# Nanobody substitutions against a 2'-5' RNA ligase family protein

Our target was a 2'-5' RNA ligase family protein from Bacteria candidate phyla.

Target sequence: MAFAVELALDRESAGAVRALWRRMAEAGIRFMAESGAGPHLSLAIWDRLSIEHAIAEVTTLAAATPPVPVTFTEVRAFGAEVVYLACEPSSRLVELQRLVQARFASFGDGPWEHYKPTAWVPHCTLAMDLGPATAATALAVAATLPLPLSSRLDRMAVVQFRPVRERYSQPLSGR

Starting nanobody, numbered sequentially rather than by an antibody scheme: QVQLQESGGGLVQPGGSLRLSCAASGTIASLILAGWYRQAPGKERELVASIFGSVRAYYAESVEGRFTISRDNVKNTLYLQMNSLKPEDTAMYYCRDRFTGSWGQGTQVTVSS

This is the structural model for those sequences.
């Protein structure tokens, strides 16, 4: 079962993304609205993760990290299967992602190779589980979100994939 | 639950080609976040290639430039095109849906003159 370490969008920007997920669902694209997930940006994913070690490390990192500003500037797609908000990551976000990789190195199987620093594409998912018939619809609905969308990433969480469940969450409370 | 069925393995001479297929029974969501793994006798199972949303492919260094992973989202099938095969590619090849954690039963690839 896969686990992610995620940063949550702040309340206001998360509200905009949730409203977009509802518009997706009205158009028949229900995965994100029904997933149980909150709007987020994943730092890494593991095929297996020691939850006990992950919780301890998230507690430490979150206490030392101030909220991270991010600006989502465009809608993009991974093939015809995933539609997402893209951002240009700040050096702070890149450094945090690298720090998580280093601190979690012995905690499990991974991270997934697409989250290694040289391959990572930071993003917030808008639609998933798409096929040929729904991909064009998802892009059209996603285009209704005014961009750029600014956010402050203000919580760090450990989230399991199946079922989607936040196992632990802490505010980013550093100075 | 997702069930995965691999096919396309066999005996091939060095330099030859094979195309492995992995059919998922279940929803269209299967195999969007997926990979091919292999296990040679006496060795650990290793990732050979993976996809993230059909266009973000990763390859192990040992197969880069020779193998191609792809997905047909109409058929919900994951493929591994294997070209320029070498004896060291001999292994049991497994398909995995990384979102569910499900494995197929494997298909044997043997490269021998």
């Amino acid at each position: 079962m896969a686990f992610a370490v995620e940063l949550a969008l702040d309340r206001e920007s998360a509200g905009a993304v949730r409203a977009l997920w509802r518009r997706m669902a009205e158009a028949g694209i229900r995965f994100m609205a029904e997933s149980g997930a909150g709007p987020h940006l994943s730092l890494a994913i593991w095929d297996r993760l020691s939850i006990e070690h992950a919780i301890a490390e998230v507690t430490t990192l979150a206490a030392a990290t101030p909220p991270v500003p991010v600006t989502f500037t465009e809608v993009r797609a991974f093939g015809a299967e995933v539609v997402y908000l893209a951002c240009e990551p700040s050096s702070r976000l890149v450094e945090l992602q690298r720090l998580v990789q280093a601190r979690f190195a012995s905690f499990g199987d991974g991270p997934w190779e697409h989250y290694k620093p040289t391959a990572w594409v930071p993003h917030c998912t808008l639609a998933m589980d798409l096929g040929p018939a729904t991909a064009a619809t998802a892009l059209a609905v996603a285009a209704t979100l005014p961009l750029p969308l600014s956010s402050r990433l203000d919580r760090m969480a450990v989230v399991q994939f199946r079922p989607v469940r936040e196992r632990y969450s802490q505010p980013l409370s550093g100075r | 639950q997702v069930q995965l069925q691999e096919s396309g393995g066999g005996l091939v001479q060095p330099g030859g080609s094979l195309r492995l297929s992995c059919a998922a029974s279940g929803t269209i969501a299967s195999l969007i976040l997926a990979g091919w793994y292999r296990q040679a006798p006496g060795k650990e199972r290793e990732l050979v290639a993976s996809i993230f949303g059909s266009v973000r492919a990763y390859y192990a260094e040992s197969v880069e430039g020779r193998f191609t992973i792809s997905r047909d989202n109409v058929k919900n099938t994951l493929y591994l095109q294997m070209n320029s095969l070498k004896p060291e590619d001999t292994a049991m090849y497994y398909c995995r849906d990384r979102f569910t954690g499900s494995w197929g039963q494997g298909t044997q690839v043997t490269v021998s003159s």

Every structure and outcome here was computed by a predictive model, and none was checked by experiment.

## CDR3 and the end of CDR2

We began with Tyr58His and Arg98Tyr, and the pair was predicted to bind far worse than the parent, meaning the best design so far. In that parent, binder Arg98 formed salt bridges with target Asp47 and Glu113 and lay against Trp112, while binder Tyr58 rested on the same glutamate. The variant could not be placed reliably. Losing a positive charge beside those acids was a plausible cause, although the substitutions came together.

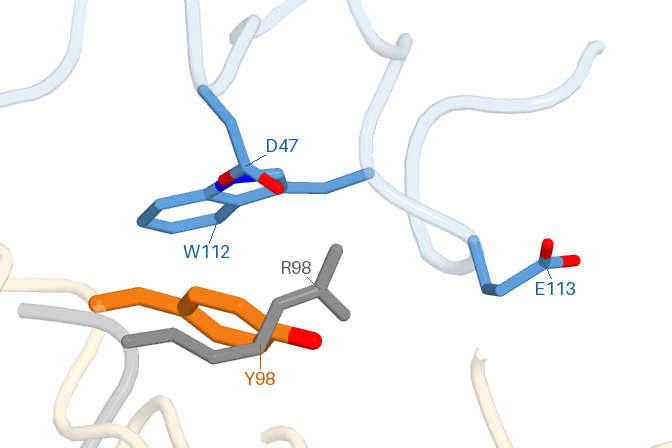
Arg98Tyr, with the old side chain in gray, the new one in orange, and target Asp47, Trp112 and Glu113 in blue. Throughout, dashed lines are the polar contacts of just the one model drawn; the text follows the consensus of the predictions, so the two can differ.

Round two, Ala57Thr, was predicted to be neutral, so the parent stayed. The alanine had only grazed target His114, and the threonine found no steady partner. Binder Phe52 also lost its packing against target Trp112 and Tyr115, apparently at little cost.

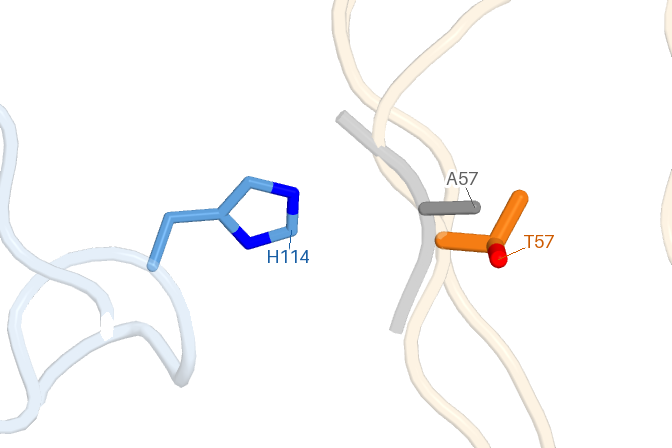
Ala57Thr beside target His114.

In round three, Arg98Asp made the modelled interaction far weaker. No dependable pose emerged to replace the arginine's contacts, and this time we could assign the loss to position 98 alone. An aspartate there would presumably repel target Asp47 and Glu113, the very residues the arginine had attracted.

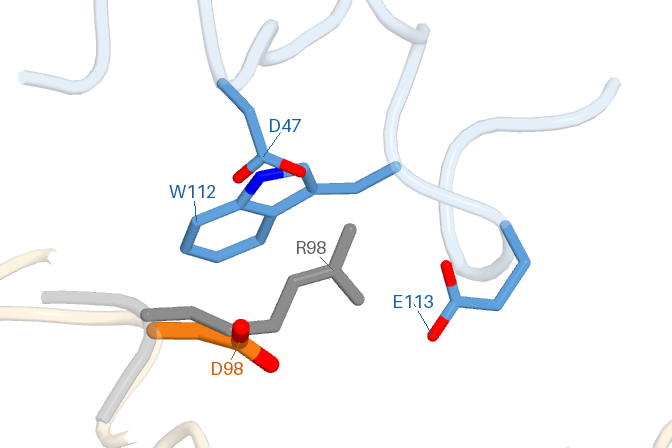
Arg98Asp laid onto the parent's pose, with target Asp47, Trp112 and Glu113.

## Around target Phe78, Trp112 and Arg162

Round four brought Gly53Ala, which was predicted to bind better and became the parent. Glycine in this CDR2 position had scarcely reached target Phe78 and Glu81, whereas alanine packed against both. Next door, binder Phe52 traded target Trp112 and Tyr115 for Val82, and binder Arg56 lost a backbone hydrogen bond to target His114. The added methyl group probably filled a small gap, and it may also have steadied the loop.

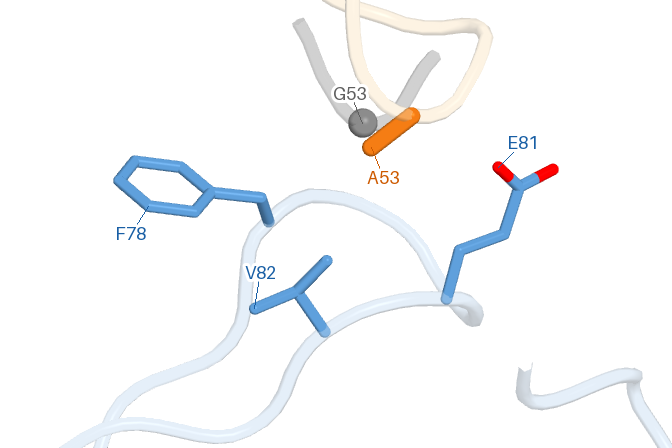
Gly53Ala among target Phe78, Glu81 and Val82.

Leu33Ile and Thr100Ser came together in round five. The result was superior by the score, and both were carried forward. Isoleucine kept the leucine's contact with target Trp112, while serine settled against target Arg162, which threonine had only brushed. Binder Phe99 lost contact with target Met128. A closer fit at the edge of CDR3 could have explained the gain, but neither substitution was tested alone.

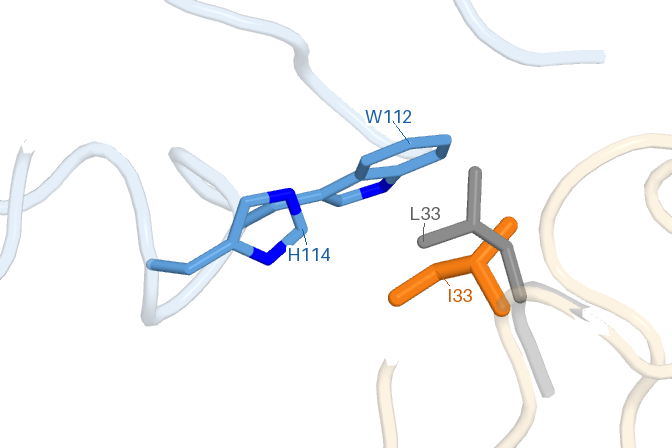
Leu33Ile with target Trp112 and His114.

With Ile28Trp in round six, predicted binding hardly changed, and the isoleucine was retained. The tryptophan exchanged a glancing contact with target Arg162 for packing on target Phe31, while binder Ile32 came away from target Met128. The gain and the loss may simply have cancelled.

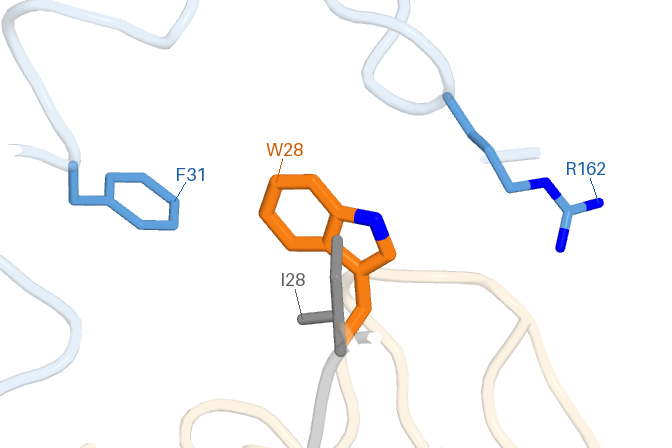
Ile28Trp with target Phe31 and Arg162.

Round seven combined Ile33Glu with the reversion Ala53Gly, giving what was expected to be a weaker binder. The glutamate still lay against target Trp112 and added a hydrogen bond to His114, but the glycine gave up the packing on target Phe78. Binder Phe99 shifted from target Phe31 to Trp112 and Met128. Given round four, the missing methyl group was a likely contributor, and a new hydrogen bond did not make the pair worth keeping.

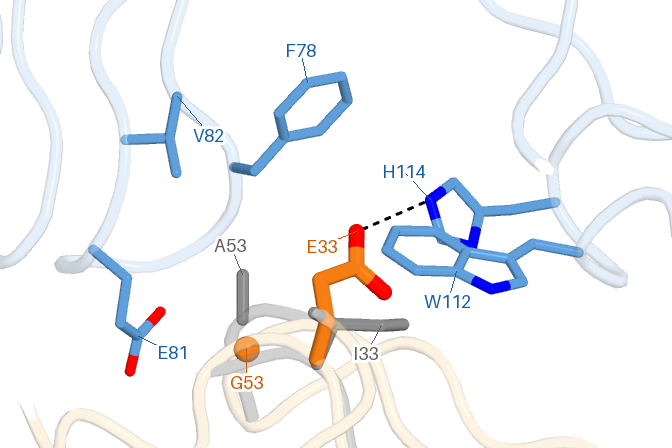
Ile33Glu and Ala53Gly with target Phe78, Glu81, Val82, Trp112 and His114.

## Facing target Asp47 and Glu113

In round eight, Ser30Thr with Ser50Arg was predicted to be strongly deleterious. Binder Ser30 had made no lasting contact, whereas Ser50 had hydrogen-bonded to target Glu113. You might expect arginine to suit that acid, yet the variant had no convincing pose. One reading was that the long side chain did not fit where serine had.

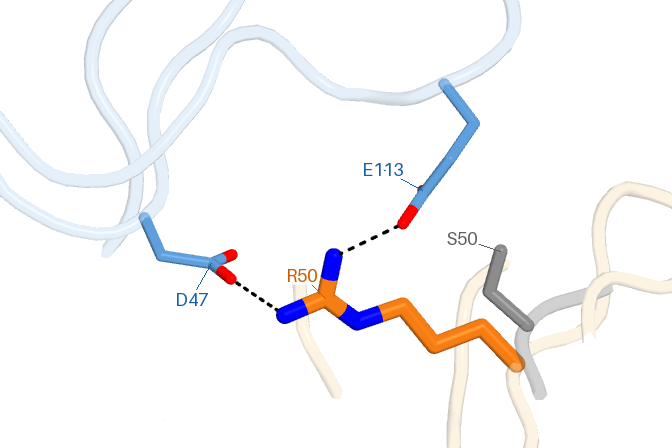
Ser50Arg near target Asp47 and Glu113.

Next, Arg98Leu and Ser100Trp made round nine's design far inferior by the score. Leucine could not reproduce the arginine's salt bridges, and tryptophan put a large ring where serine had met target Arg162. Without a trustworthy structure, we could not separate lost charge from possible crowding.

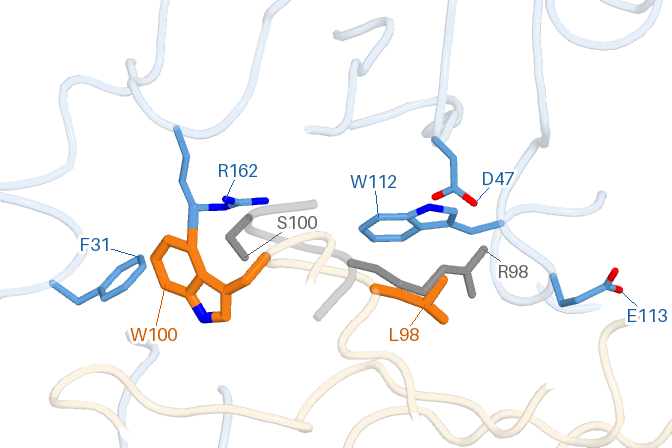
Arg98Leu and Ser100Trp with target Phe31, Asp47, Trp112, Glu113 and Arg162.

Round ten paired Tyr58Ile with Arg98Asp, and the modelled interaction got much weaker. Here we did have a pose to inspect. Isoleucine kept the tyrosine's current partners, target Glu113, His114 and Ala119. Aspartate still touched target Trp112, but the salt bridges were gone, as were hydrogen bonds from binder Tyr37 to target Asp47 and from binder Ser50 to target Glu113. Ser50 bonded to target His114 instead. Packing, it seemed, could not stand in for the polar network around the acids.

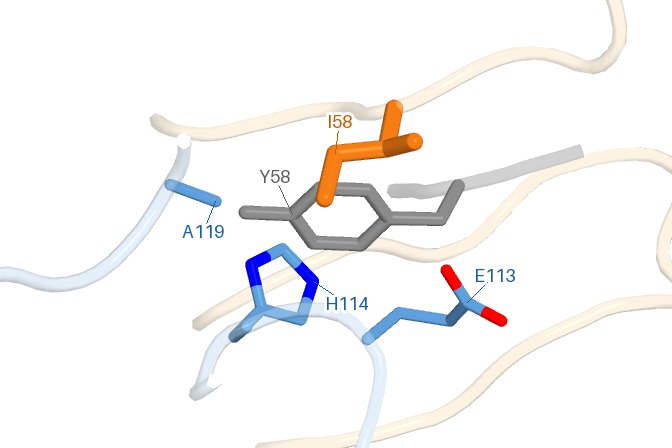
Tyr58Ile with target Glu113, His114 and Ala119.

Ser50Lys stood alone in round eleven and was predicted to bind far worse. Where serine had bonded to target Glu113, lysine left no well-defined complex. That supported our reading of round eight: a nearby acid was apparently not enough to accommodate a long, positively charged side chain at this position.

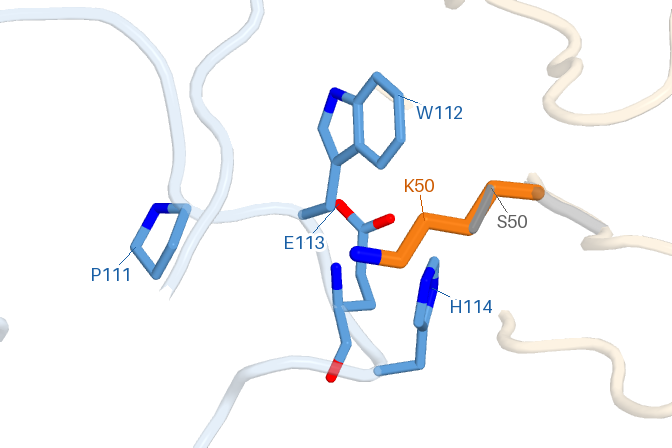
Ser50Lys laid onto the parent's pose, with target Pro111, Trp112, Glu113 and His114.

For round twelve we had Arg96His and Arg98Val, expected to give a much weaker binder. Both arginines had formed salt bridges with target Asp47, and without them the binder's placement was uncertain. Valine is uncharged and histidine mostly so at neutral pH, which probably left that acid without a charged partner.

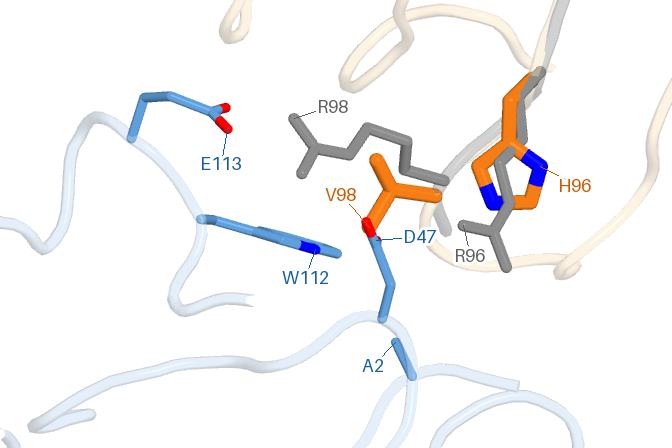
Arg96His and Arg98Val laid onto the parent's pose, with target Ala2, Asp47, Trp112 and Glu113.

## The aromatic residues of CDR2 and CDR3

Round thirteen introduced Phe52Asn and Ala53His, and predicted binding fell sharply. The parent's phenylalanine had nestled against target Phe78, Val82 and His114, with the alanine also on Phe78. The variant gave no reliable structure, so we could only infer that this largely hydrophobic patch missed the phenyl ring, lacked room for histidine, or both.

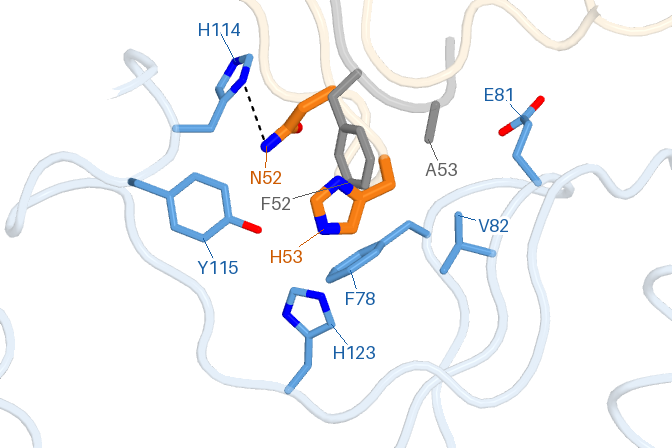
Phe52Asn and Ala53His with target Phe78, Glu81, Val82, His114, Tyr115 and His123.

Tyr58His with Arg98Gly, in round fourteen, was far inferior by the score, leaving the round-five design as the parent. No credible pose showed what became of the tyrosine's packing around target Glu113. Glycine, however, had no side chain to offer the target's acids, and the result matched the other replacements of binder Arg98.

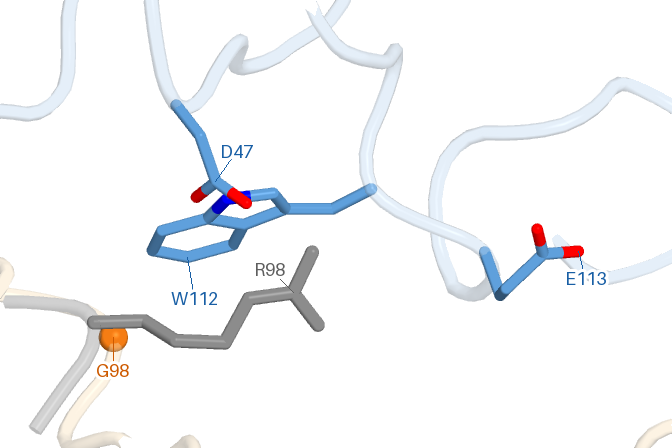
Arg98Gly with target Asp47, Trp112 and Glu113.

Round fifteen introduced Ile33Ser and Phe99Tyr. The modelled interaction got stronger, and this design became the parent. Serine, though smaller, still touched target Trp112. Tyrosine kept the contacts with target Phe161 and Arg162, left Phe31, and gained Trp112 and Met128. Its backbone also hydrogen-bonded to the backbone of target Ala2, and binder Ser54 added a backbone hydrogen bond to target Glu81. Since neither bond used the tyrosine's hydroxyl, the pair may have helped by letting the loops seat differently.

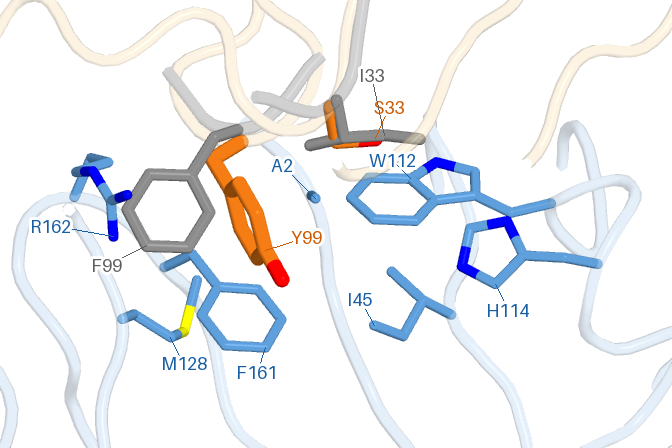
Ile33Ser and Phe99Tyr with target Ala2, Ile45, Trp112, His114, Met128, Phe161 and Arg162.

In round sixteen, Val55Phe and Tyr58Arg were predicted to be highly deleterious together. The phenylalanine stayed on target Phe78 and swapped Gly79 for Val121. The arginine lay against target Glu113 and His114 without forming a salt bridge. Although binder Ser54 picked up contacts, binder Phe52 left target Phe78 and Val82 for Tyr115, suggesting that CDR2 had been nudged out of its preferred fit.

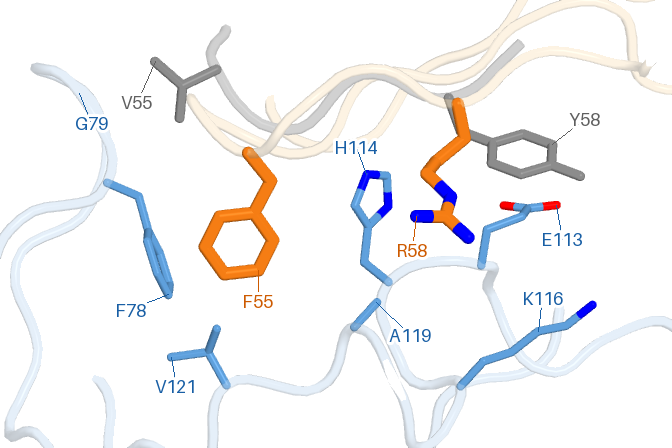
Val55Phe and Tyr58Arg with target residues including Phe78, Gly79, Glu113, His114 and Val121.

Ser50Tyr and Tyr58Asn followed in round seventeen, and the design was predicted to bind worse. The new tyrosine packed against target Glu113 and His114 and hydrogen-bonded to the histidine, but the serine's bond to the glutamate disappeared. The asparagine still touched that glutamate, while binder Ile28 lost target Arg162. So a ring could be accommodated at position 50 in this pair, though perhaps at the price of a more useful hydrogen bond.

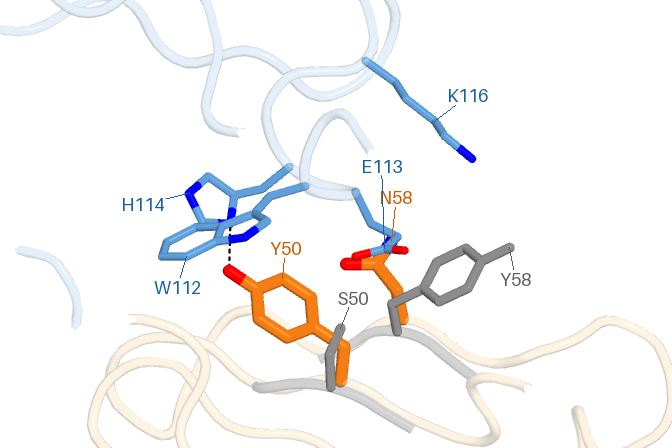
Ser50Tyr and Tyr58Asn with target Trp112, Glu113, His114 and Lys116.

Round eighteen, Ser33Gly with Tyr99Met, was expected to yield a weaker binder and was not kept. Glycine only skimmed target Trp112. Methionine preserved the backbone bond to target Ala2 and most of the tyrosine's packing, but not that on Met128, and binder Ser54 lost its backbone bond to target Glu81. Both lost contacts had appeared in round fifteen, which suggested that they mattered without telling us which substitution was responsible.

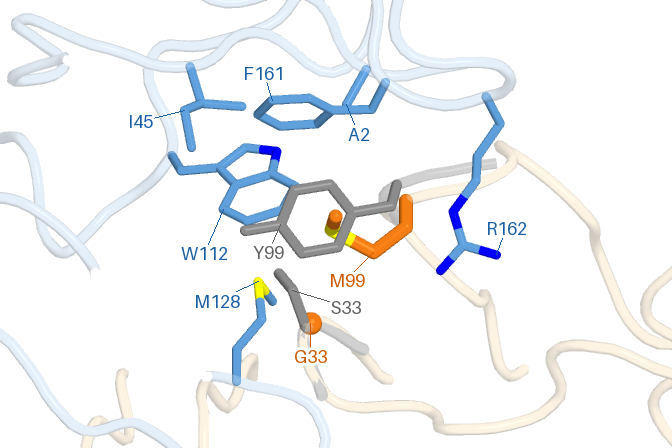
Ser33Gly and Tyr99Met with target Ala2, Ile45, Trp112, Met128, Phe161 and Arg162.

## The interface as a whole

The best design was therefore the one from round fifteen, predicted to bind far better than the starting nanobody. Its net substitutions were Leu33Ser, Gly53Ala, Phe99Tyr and Thr100Ser.

Final sequence: QVQLQESGGGLVQPGGSLRLSCAASGTIASLISAGWYRQAPGKERELVASIFASVRAYYAESVEGRFTISRDNVKNTLYLQMNSLKPEDTAMYYCRDRYSGSWGQGTQVTVSS

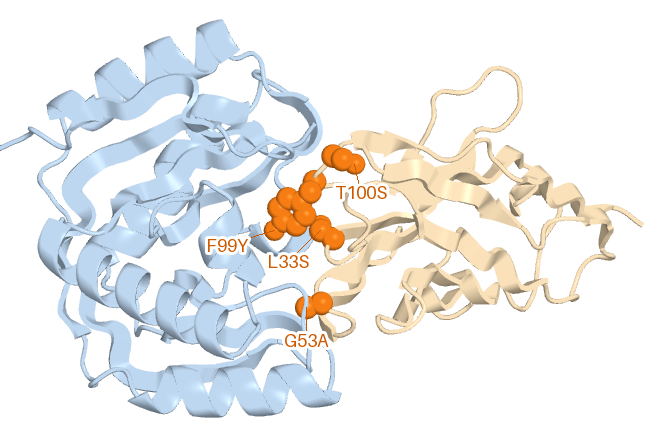
The final complex, with the target in pale blue, the binder in pale orange, and side chains that differ from the start as orange spheres.

So what did this target want from a binder? Most clearly, the predictions favored arginine at binder position 98, bridging target Asp47 and Glu113. Around those acids, the preferred design also kept its own Arg96, Tyr37 and Tyr58, none of them tested alone, and a small hydrogen-bonding serine at 50.

Against target Phe78 and its neighbors, they favored close hydrophobic packing from binder Phe52, Ala53 and Val55, with alanine outperforming glycine, while binder Ser54 and Arg71 supplied polar partners for target Glu81. Toward target Trp112, Met128 and Arg162, they favored tyrosine at binder position 99 with serines at 33 and 100, although that evidence came from paired substitutions.

What they argued against was replacing binder Arg98, putting a long basic side chain at 50, and the paired changes that added bulk at 53 or 55. New contacts tended not to pay when they came at the expense of the network around the acids or the snug fit of CDR2.